Researcher: The target is cystatin cpi-1 from Brugia malayi: REIRLSRATYNEDDEEIQEVAEKAMEQVNDQTRYRNLYKLVRVISAQTQVVAGIKYYLTILAAPTTCRKGAVGMNPMKCTIDSSKPTKQFKIEVWSAPWQNTFKVTLT

The starting nanobody is: QLQLVESGGGLVQAGGSLRLSCTASGSTEVMGWFRQGPGKEREFVAYISIRYDRTYYADSVKGRFTISRDNAKNTLYLQMNSLKSEDTAVYYCAAATGFFSSDQVWGKGTRVTVSS

In silico complex, binder last:
């Protein structure tokens, strides 16, 4: 009845997975209502699937920073983690199709 | 300006093999093969991440097609084995200068016809 698509499991330290997760944080911050920017801490799990591109299924750990959202020119990579606040897990799907200029994050 | 030149297309009988080539004129981060069959939309076949040396294949070609790259010649290959009539298509090489996309370039395509 249900067709299960093949997924490849990746080590959370995988360099491609790290780079994808880092870029995905841009849209995670854009799609959430927290006041401060969140920064990637680590990838907890990662799977990929070949569809009309590469779909990444990521569970990531992110931490709030001292940087407020909406600050013009603020580089999130320069923001310091606010260790007084808890980290959060996000489950995301990332569809990447570089040949058609597509990189889309969906929070699940 | 990045340019891609494909070659290797032709007529081949079902069950046969064919090797496509695509030479890039400059630096690329991802390269891939796509195809468009008669009356069909262009579809993904295979791609390689040059930075991570990682390959991805469409389910319809897994086990039959192999993507590879010769870095010294800046050339992408698609080895097509066990060809079927449904593999008949124009095969396009595509590349991007960044892993997530920057400037994307497509080749003009090379025709593959698989006869029964």
């Amino acid at each position: 009845r249900e067709i299960r698509l093949s997924r490849a499991t990746y080590n959370e330290d995988d360099e491609e997975i790290q780079e994808v997760a880092e870029k995905a944080m841009e849209q995670v911050n854009d799609q959430t209502r927290y006041r401060n920017l969140y920064k990637l801490v680590r990838v907890i799990s990662a799977q990929t699937q070949v569809v009309a591109g590469i779909k990444y299924y990521l569970t990531i750990l992110a931490a709030p920073t001292t940087c407020r959202k909406g600050a013009v020119g603020m580089n999130p990579m320069k923001c310091t983690i606010d260790s007084s606040k808890p980290t959060k897990q996000f489950k995301i799907e990332v569809w990447s199709a570089p040949w058609q200029n597509t990189f889309k994050v969906t929070l699940t | 300006q990045l340019q891609l030149v494909e070659s290797g297309g032709g007529l081949v009988q079902a069950g046969g093999s064919l090797r496509l080539s695509c030479t890039a004129s400059g630096s690329t981060e991802v390269m891939g093969w796509f195809r468009q069959g008669p009356g069909k939309e262009r579809e993904f076949v295979a791609y390689i991440s040059i930075r991570y040396d990682r390959t991805y294949y469409a389910d319809s070609v897994k086990g039959r097609f192999t993507i590879s790259r010769d870095n010294a010649k800046n050339t992408l290959y698609l080895q097509m084995n066990s060809l079927k009539s449904e593999d008949t298509a124009v095969y396009y090489c595509a590349a991007a200068t960044g892993f997530f996309s920057s400037d994307q370039v497509w080749g003009k395509g090379t025709r593959v016809t698989v006869s029964s």

Where do they meet?

Modeller: The site spans a target helix carrying Glu15, Glu16 and Glu19, strands bearing Val50, Ile54 and Phe103, and a loop with Pro98 and Trp99. Numbering runs sequentially along each chain, without an antibody scheme. All structures and outcomes here are computed, not measured.

Researcher: The first candidate is S101N. Binder Ser101 hydrogen-bonds to target Asn101. What happens?

Modeller: The swap is predicted to be neutral, so the template, our best design so far, stays. Asparagine only grazes target Lys23, Asn101, Thr102 and Phe103. A new hydrogen bond from binder Trp106 to the target's Trp99 backbone may offset the lost one.

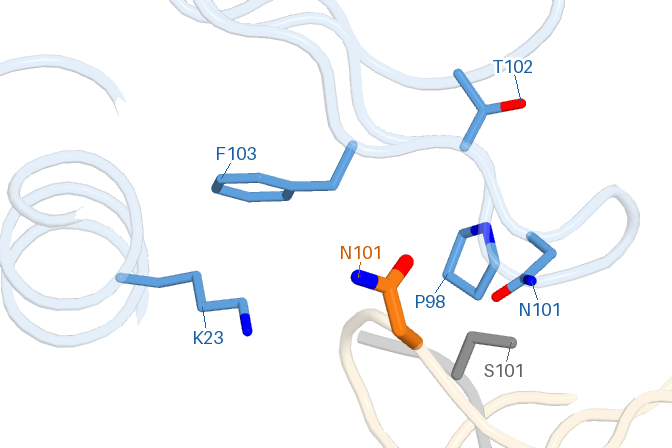
S101N near target Lys23, Asn101 and Phe103, with the old side chain gray, the new one orange and target residues blue. Here and below, any dashes link polar atoms that lie close in one sampled model; the text follows the consensus of the predictions, so the two can differ.

Researcher: Binder Phe99 rests against target Glu16. What about F99I?

Modeller: It scores level with the template and is set aside. Isoleucine just brushes target Glu19, Ser96 and Pro98, suggesting that the ring is dispensable.

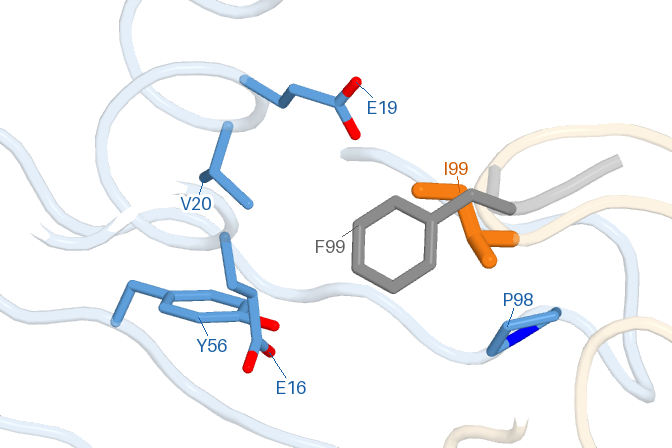
F99I beside target Glu16, Glu19 and Pro98.

Researcher: And F100K? That phenylalanine lies against target Glu19, Val20, Lys23 and Phe103.

Modeller: The predicted effect is strongly negative. No reliable bound arrangement emerges, so new contacts are unknown. A charged side chain probably suits the nonpolar patch around target Val20 and Phe103 poorly.

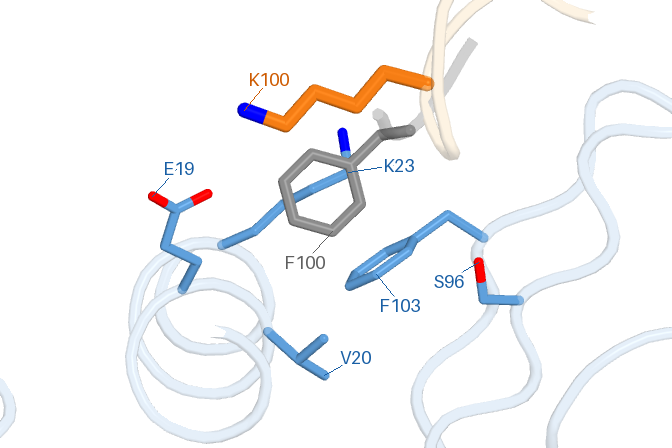
F100K with target Glu19, Val20, Lys23 and Phe103.

Researcher: F99K puts lysine where the ring meets target Glu16. How does it fare?

Modeller: It is predicted to bind more weakly. Lysine forms a salt bridge with Glu16, but binder Tyr52 and Arg54 lose packing against target Glu19 and Glu16, respectively. The charge pair may not repay that disturbance and the cost of shedding water.

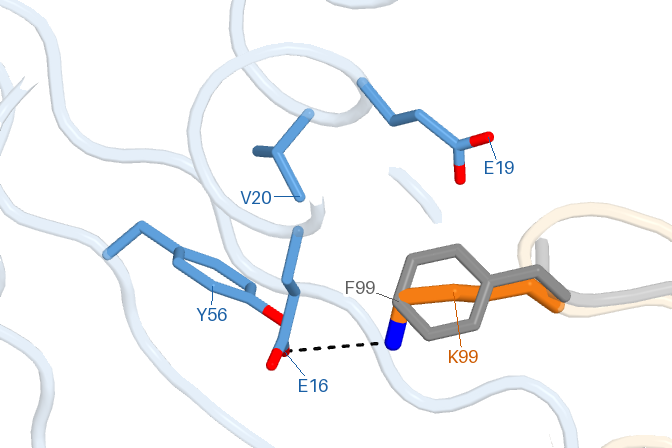
F99K near target Glu16, Glu19 and Val20.

Researcher: Binder Arg51 forms a salt bridge with target Glu19. What does R51N do?

Modeller: Predicted binding hardly changes, and the template stays. Asparagine finds no lasting target contact, so that bridge seems to contribute little.

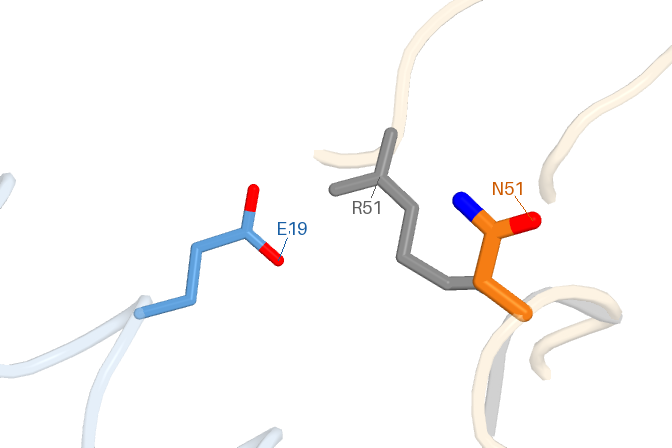
R51N beside target Glu19.

Researcher: Next is Q104Y, where the glutamine touches target Trp99.

Modeller: This candidate is predicted to bind more tightly and becomes the template. Tyrosine lies against both Pro98 and Trp99 of the target, whose rings probably suit a broad aromatic face. Binder Arg51 also gains a salt bridge to target Glu15.

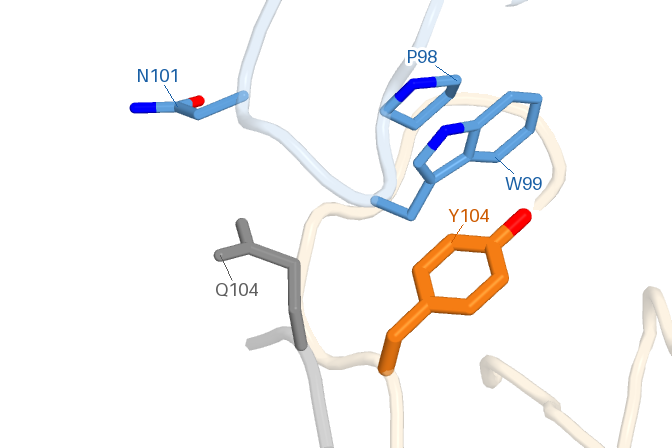
Q104Y with target Pro98, Trp99 and Asn101.

Researcher: Binder Ser102 contacts target Asn101. What about S102Y?

Modeller: The predicted effect is slightly positive, and the swap is carried forward. Tyrosine keeps that contact and reaches target Pro98, perhaps covering a little more of the loop.

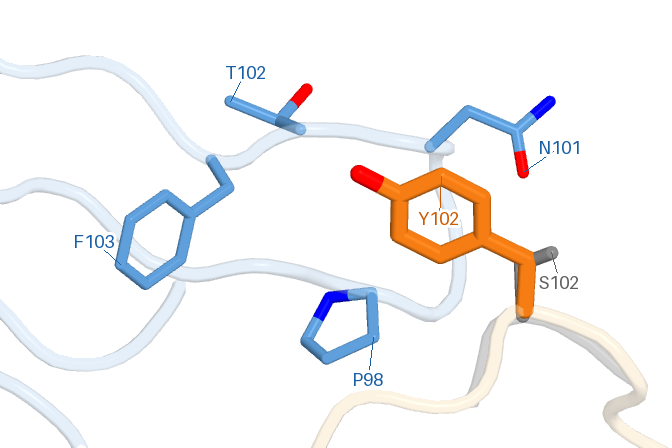
S102Y near target Pro98 and Asn101.

Researcher: And Y56R? The binder's Tyr56 hydrogen-bonds to target Glu16 and sits against it, Val50 and Ile54.

Modeller: It scores slightly above the template and replaces it. Arginine retains target Val50 and Ile54, forms a salt bridge with Glu16 and hydrogen-bonds to Tyr10, although binder Phe100 loses target Glu19. A long stem with a charged tip plausibly fits this border between nonpolar and acidic surfaces.

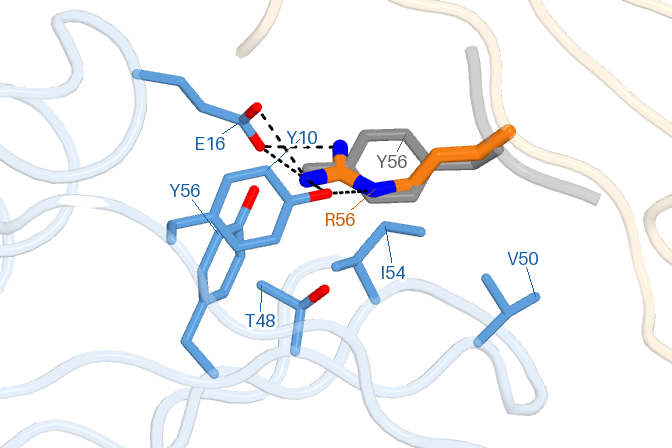
Y56R among target Tyr10, Glu16, Val50 and Ile54.

Researcher: Binder Arg54 leans on target Tyr10 and forms salt bridges with Asp14 and Glu16. How does R54L compare?

Modeller: It is predicted to destabilize the complex greatly. Leucine touches only target Glu16, and binder Phe100 loses target Phe103. Losing the charge pairs is the likeliest cause, despite new contacts elsewhere.

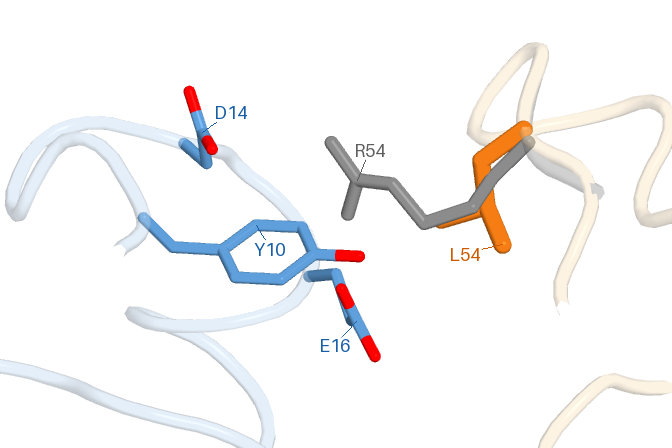
R54L with target Tyr10, Asp14 and Glu16.

Researcher: R56I replaces the arginine touching target Tyr10, Glu16, Val50 and Ile54. What follows?

Modeller: The candidate scores far below the template. Its placement is too uncertain to read contacts from. Unlike tyrosine and arginine, isoleucine offers target Glu16 no polar partner, which may explain the drop.

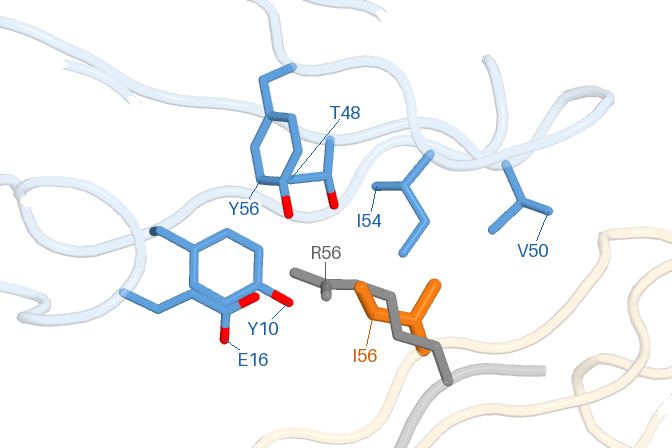
R56I near target Tyr10, Glu16, Val50 and Ile54.

Researcher: Binder Arg51 now pairs with target Glu15 and Glu19. What about R51K?

Modeller: The predicted effect is neutral, so arginine stays. Lysine keeps both salt bridges. Together with the asparagine result, this suggests a tolerant position.

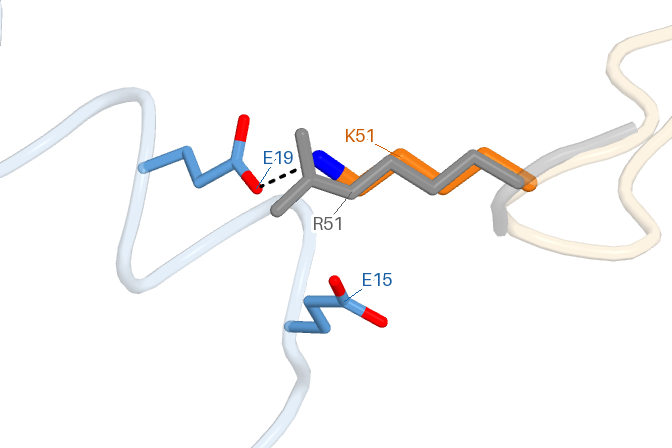
R51K beside target Glu15 and Glu19.

Researcher: In this template, binder Ser101 only skims target Pro98. What does S101V do?

Modeller: It is predicted to be deleterious. Valine makes the same faint contact, so the contacts don't explain the result.

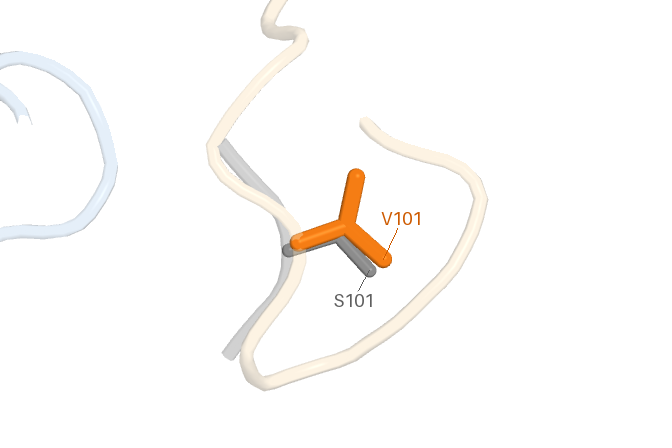
S101V, with no target residue close enough to draw.

Researcher: And Y104M, where the tyrosine rests against target Pro98 and Trp99?

Modeller: That candidate is predicted to bind much more weakly. Methionine still touches both, but binder Tyr102 loses target Pro98 and Asn101, and binder Arg51 loses its bridge to target Glu15. A rigid ring may support the surrounding interface better than a flexible chain.

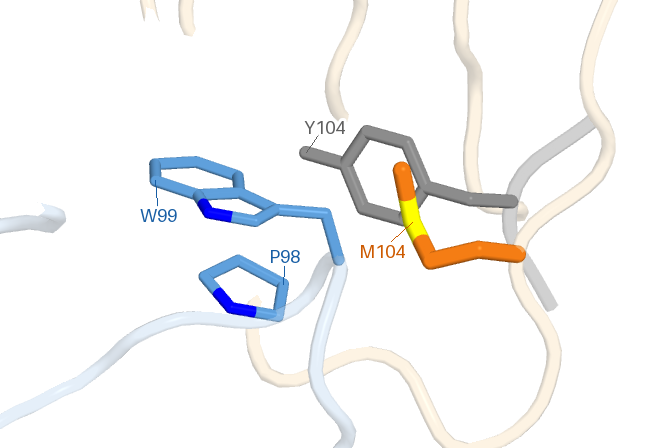
Y104M with target Pro98 and Trp99.

Researcher: Y102S restores serine where tyrosine contacts target Pro98 and Asn101. What is the outcome?

Modeller: It scores about the same, and the template keeps tyrosine. Serine makes only glancing contact with both residues, so tyrosine's earlier small advantage looks uncertain.

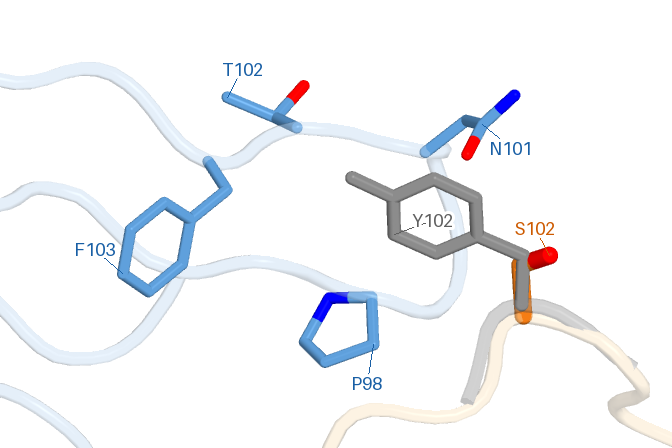
Y102S near target Pro98 and Asn101.

Researcher: F99Y adds a hydroxyl to the ring lying against target Glu16. Does it matter?

Modeller: The swap is predicted to be neutral and is not kept. Tyrosine hydrogen-bonds to the target's Glu16 and Tyr56, while binder Arg51 loses its bridge to target Glu15. The new bonds may merely replace bonds to water.

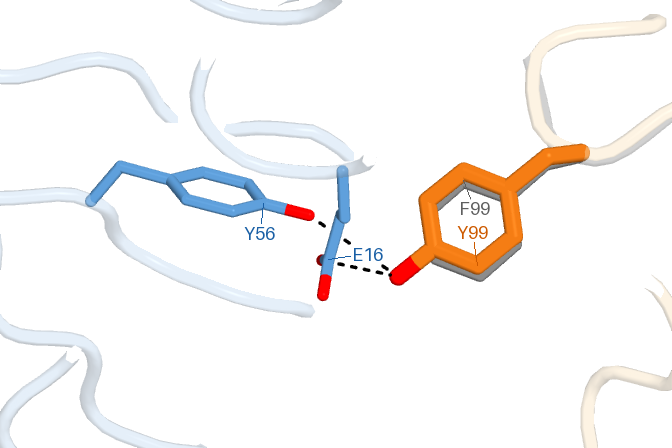
F99Y beside target Glu16 and Tyr56.

Researcher: What about R56K? The arginine bonds to target Tyr10 and Glu16 and lies along Val50 and Ile54.

Modeller: The predicted effect is negative. Lysine preserves the hydrogen bond, the salt bridge and contact with target Ile54, but misses Val50. Both tyrosine and arginine reach that valine, so nonpolar coverage probably matters alongside polar bonding.

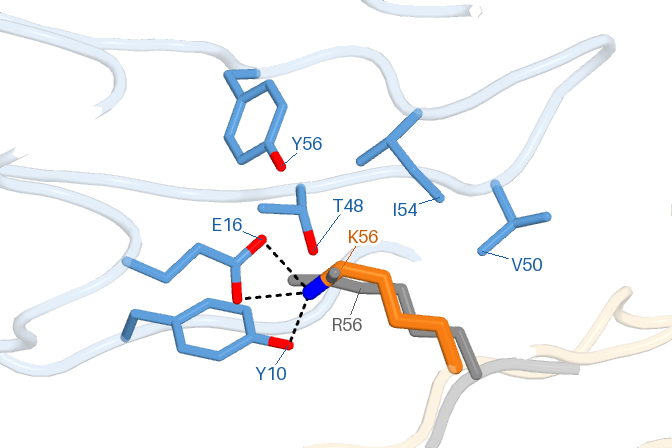
R56K among target Tyr10, Glu16, Val50 and Ile54.

Researcher: And Y102H, at the tyrosine touching target Pro98 and Asn101?

Modeller: Predicted binding is essentially unchanged, and the template stands. Histidine keeps both contacts and adds a hydrogen bond to Asn101, apparently with little net benefit.

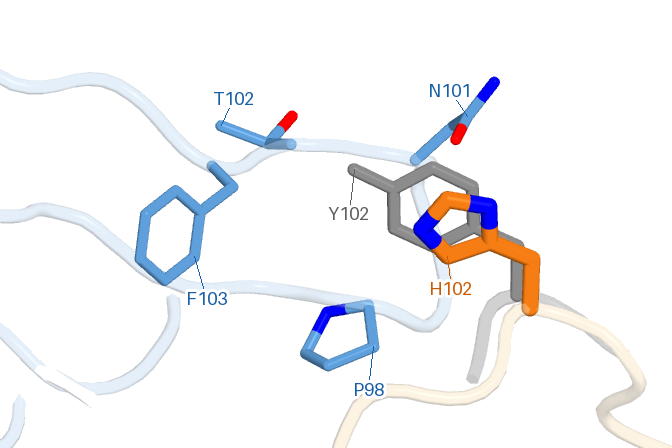
Y102H with target Pro98 and Asn101.

Researcher: Which design is best overall?

Modeller: The one carrying Q104Y, S102Y and Y56R: QLQLVESGGGLVQAGGSLRLSCTASGSTEVMGWFRQGPGKEREFVAYISIRYDRTRYADSVKGRFTISRDNAKNTLYLQMNSLKSEDTAVYYCAAATGFFSYDYVWGKGTRVTVSS

It scores far above the starting nanobody, with moderate confidence in its predicted interface.

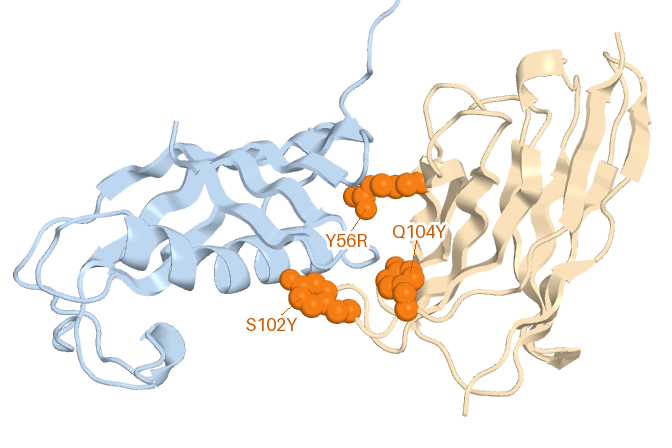
The final complex, with the target pale blue, the binder pale orange and the Y56R, S102Y and Q104Y side chains as orange spheres.

Researcher: So what does this target want from a binder?

Modeller: The predictions favor arginine at binder position 54, facing target Asp14 and Glu16. At binder position 56 they favor a large side chain that bonds to target Glu16 while covering Val50 and Ile54, with arginine slightly ahead of tyrosine. They also favor aromatic rings: binder Phe100 against target Val20 and Phe103, and binder Tyr104 against target Pro98 and Trp99. Binder Phe34, Phe44 and Trp106 also meet Trp99, and binder Tyr52 lies along the acidic helix, but no swap tests them.

Binder positions 51 and 102 tolerate the alternatives tried, and position 99 accepts isoleucine or tyrosine. The predictions argue against leucine at 54, isoleucine or lysine at 56, lysine at 99 or 100, valine at 101 and methionine at 104. Even beside an acidic helix, an extra salt bridge or hydrogen bond does not guarantee tighter predicted binding.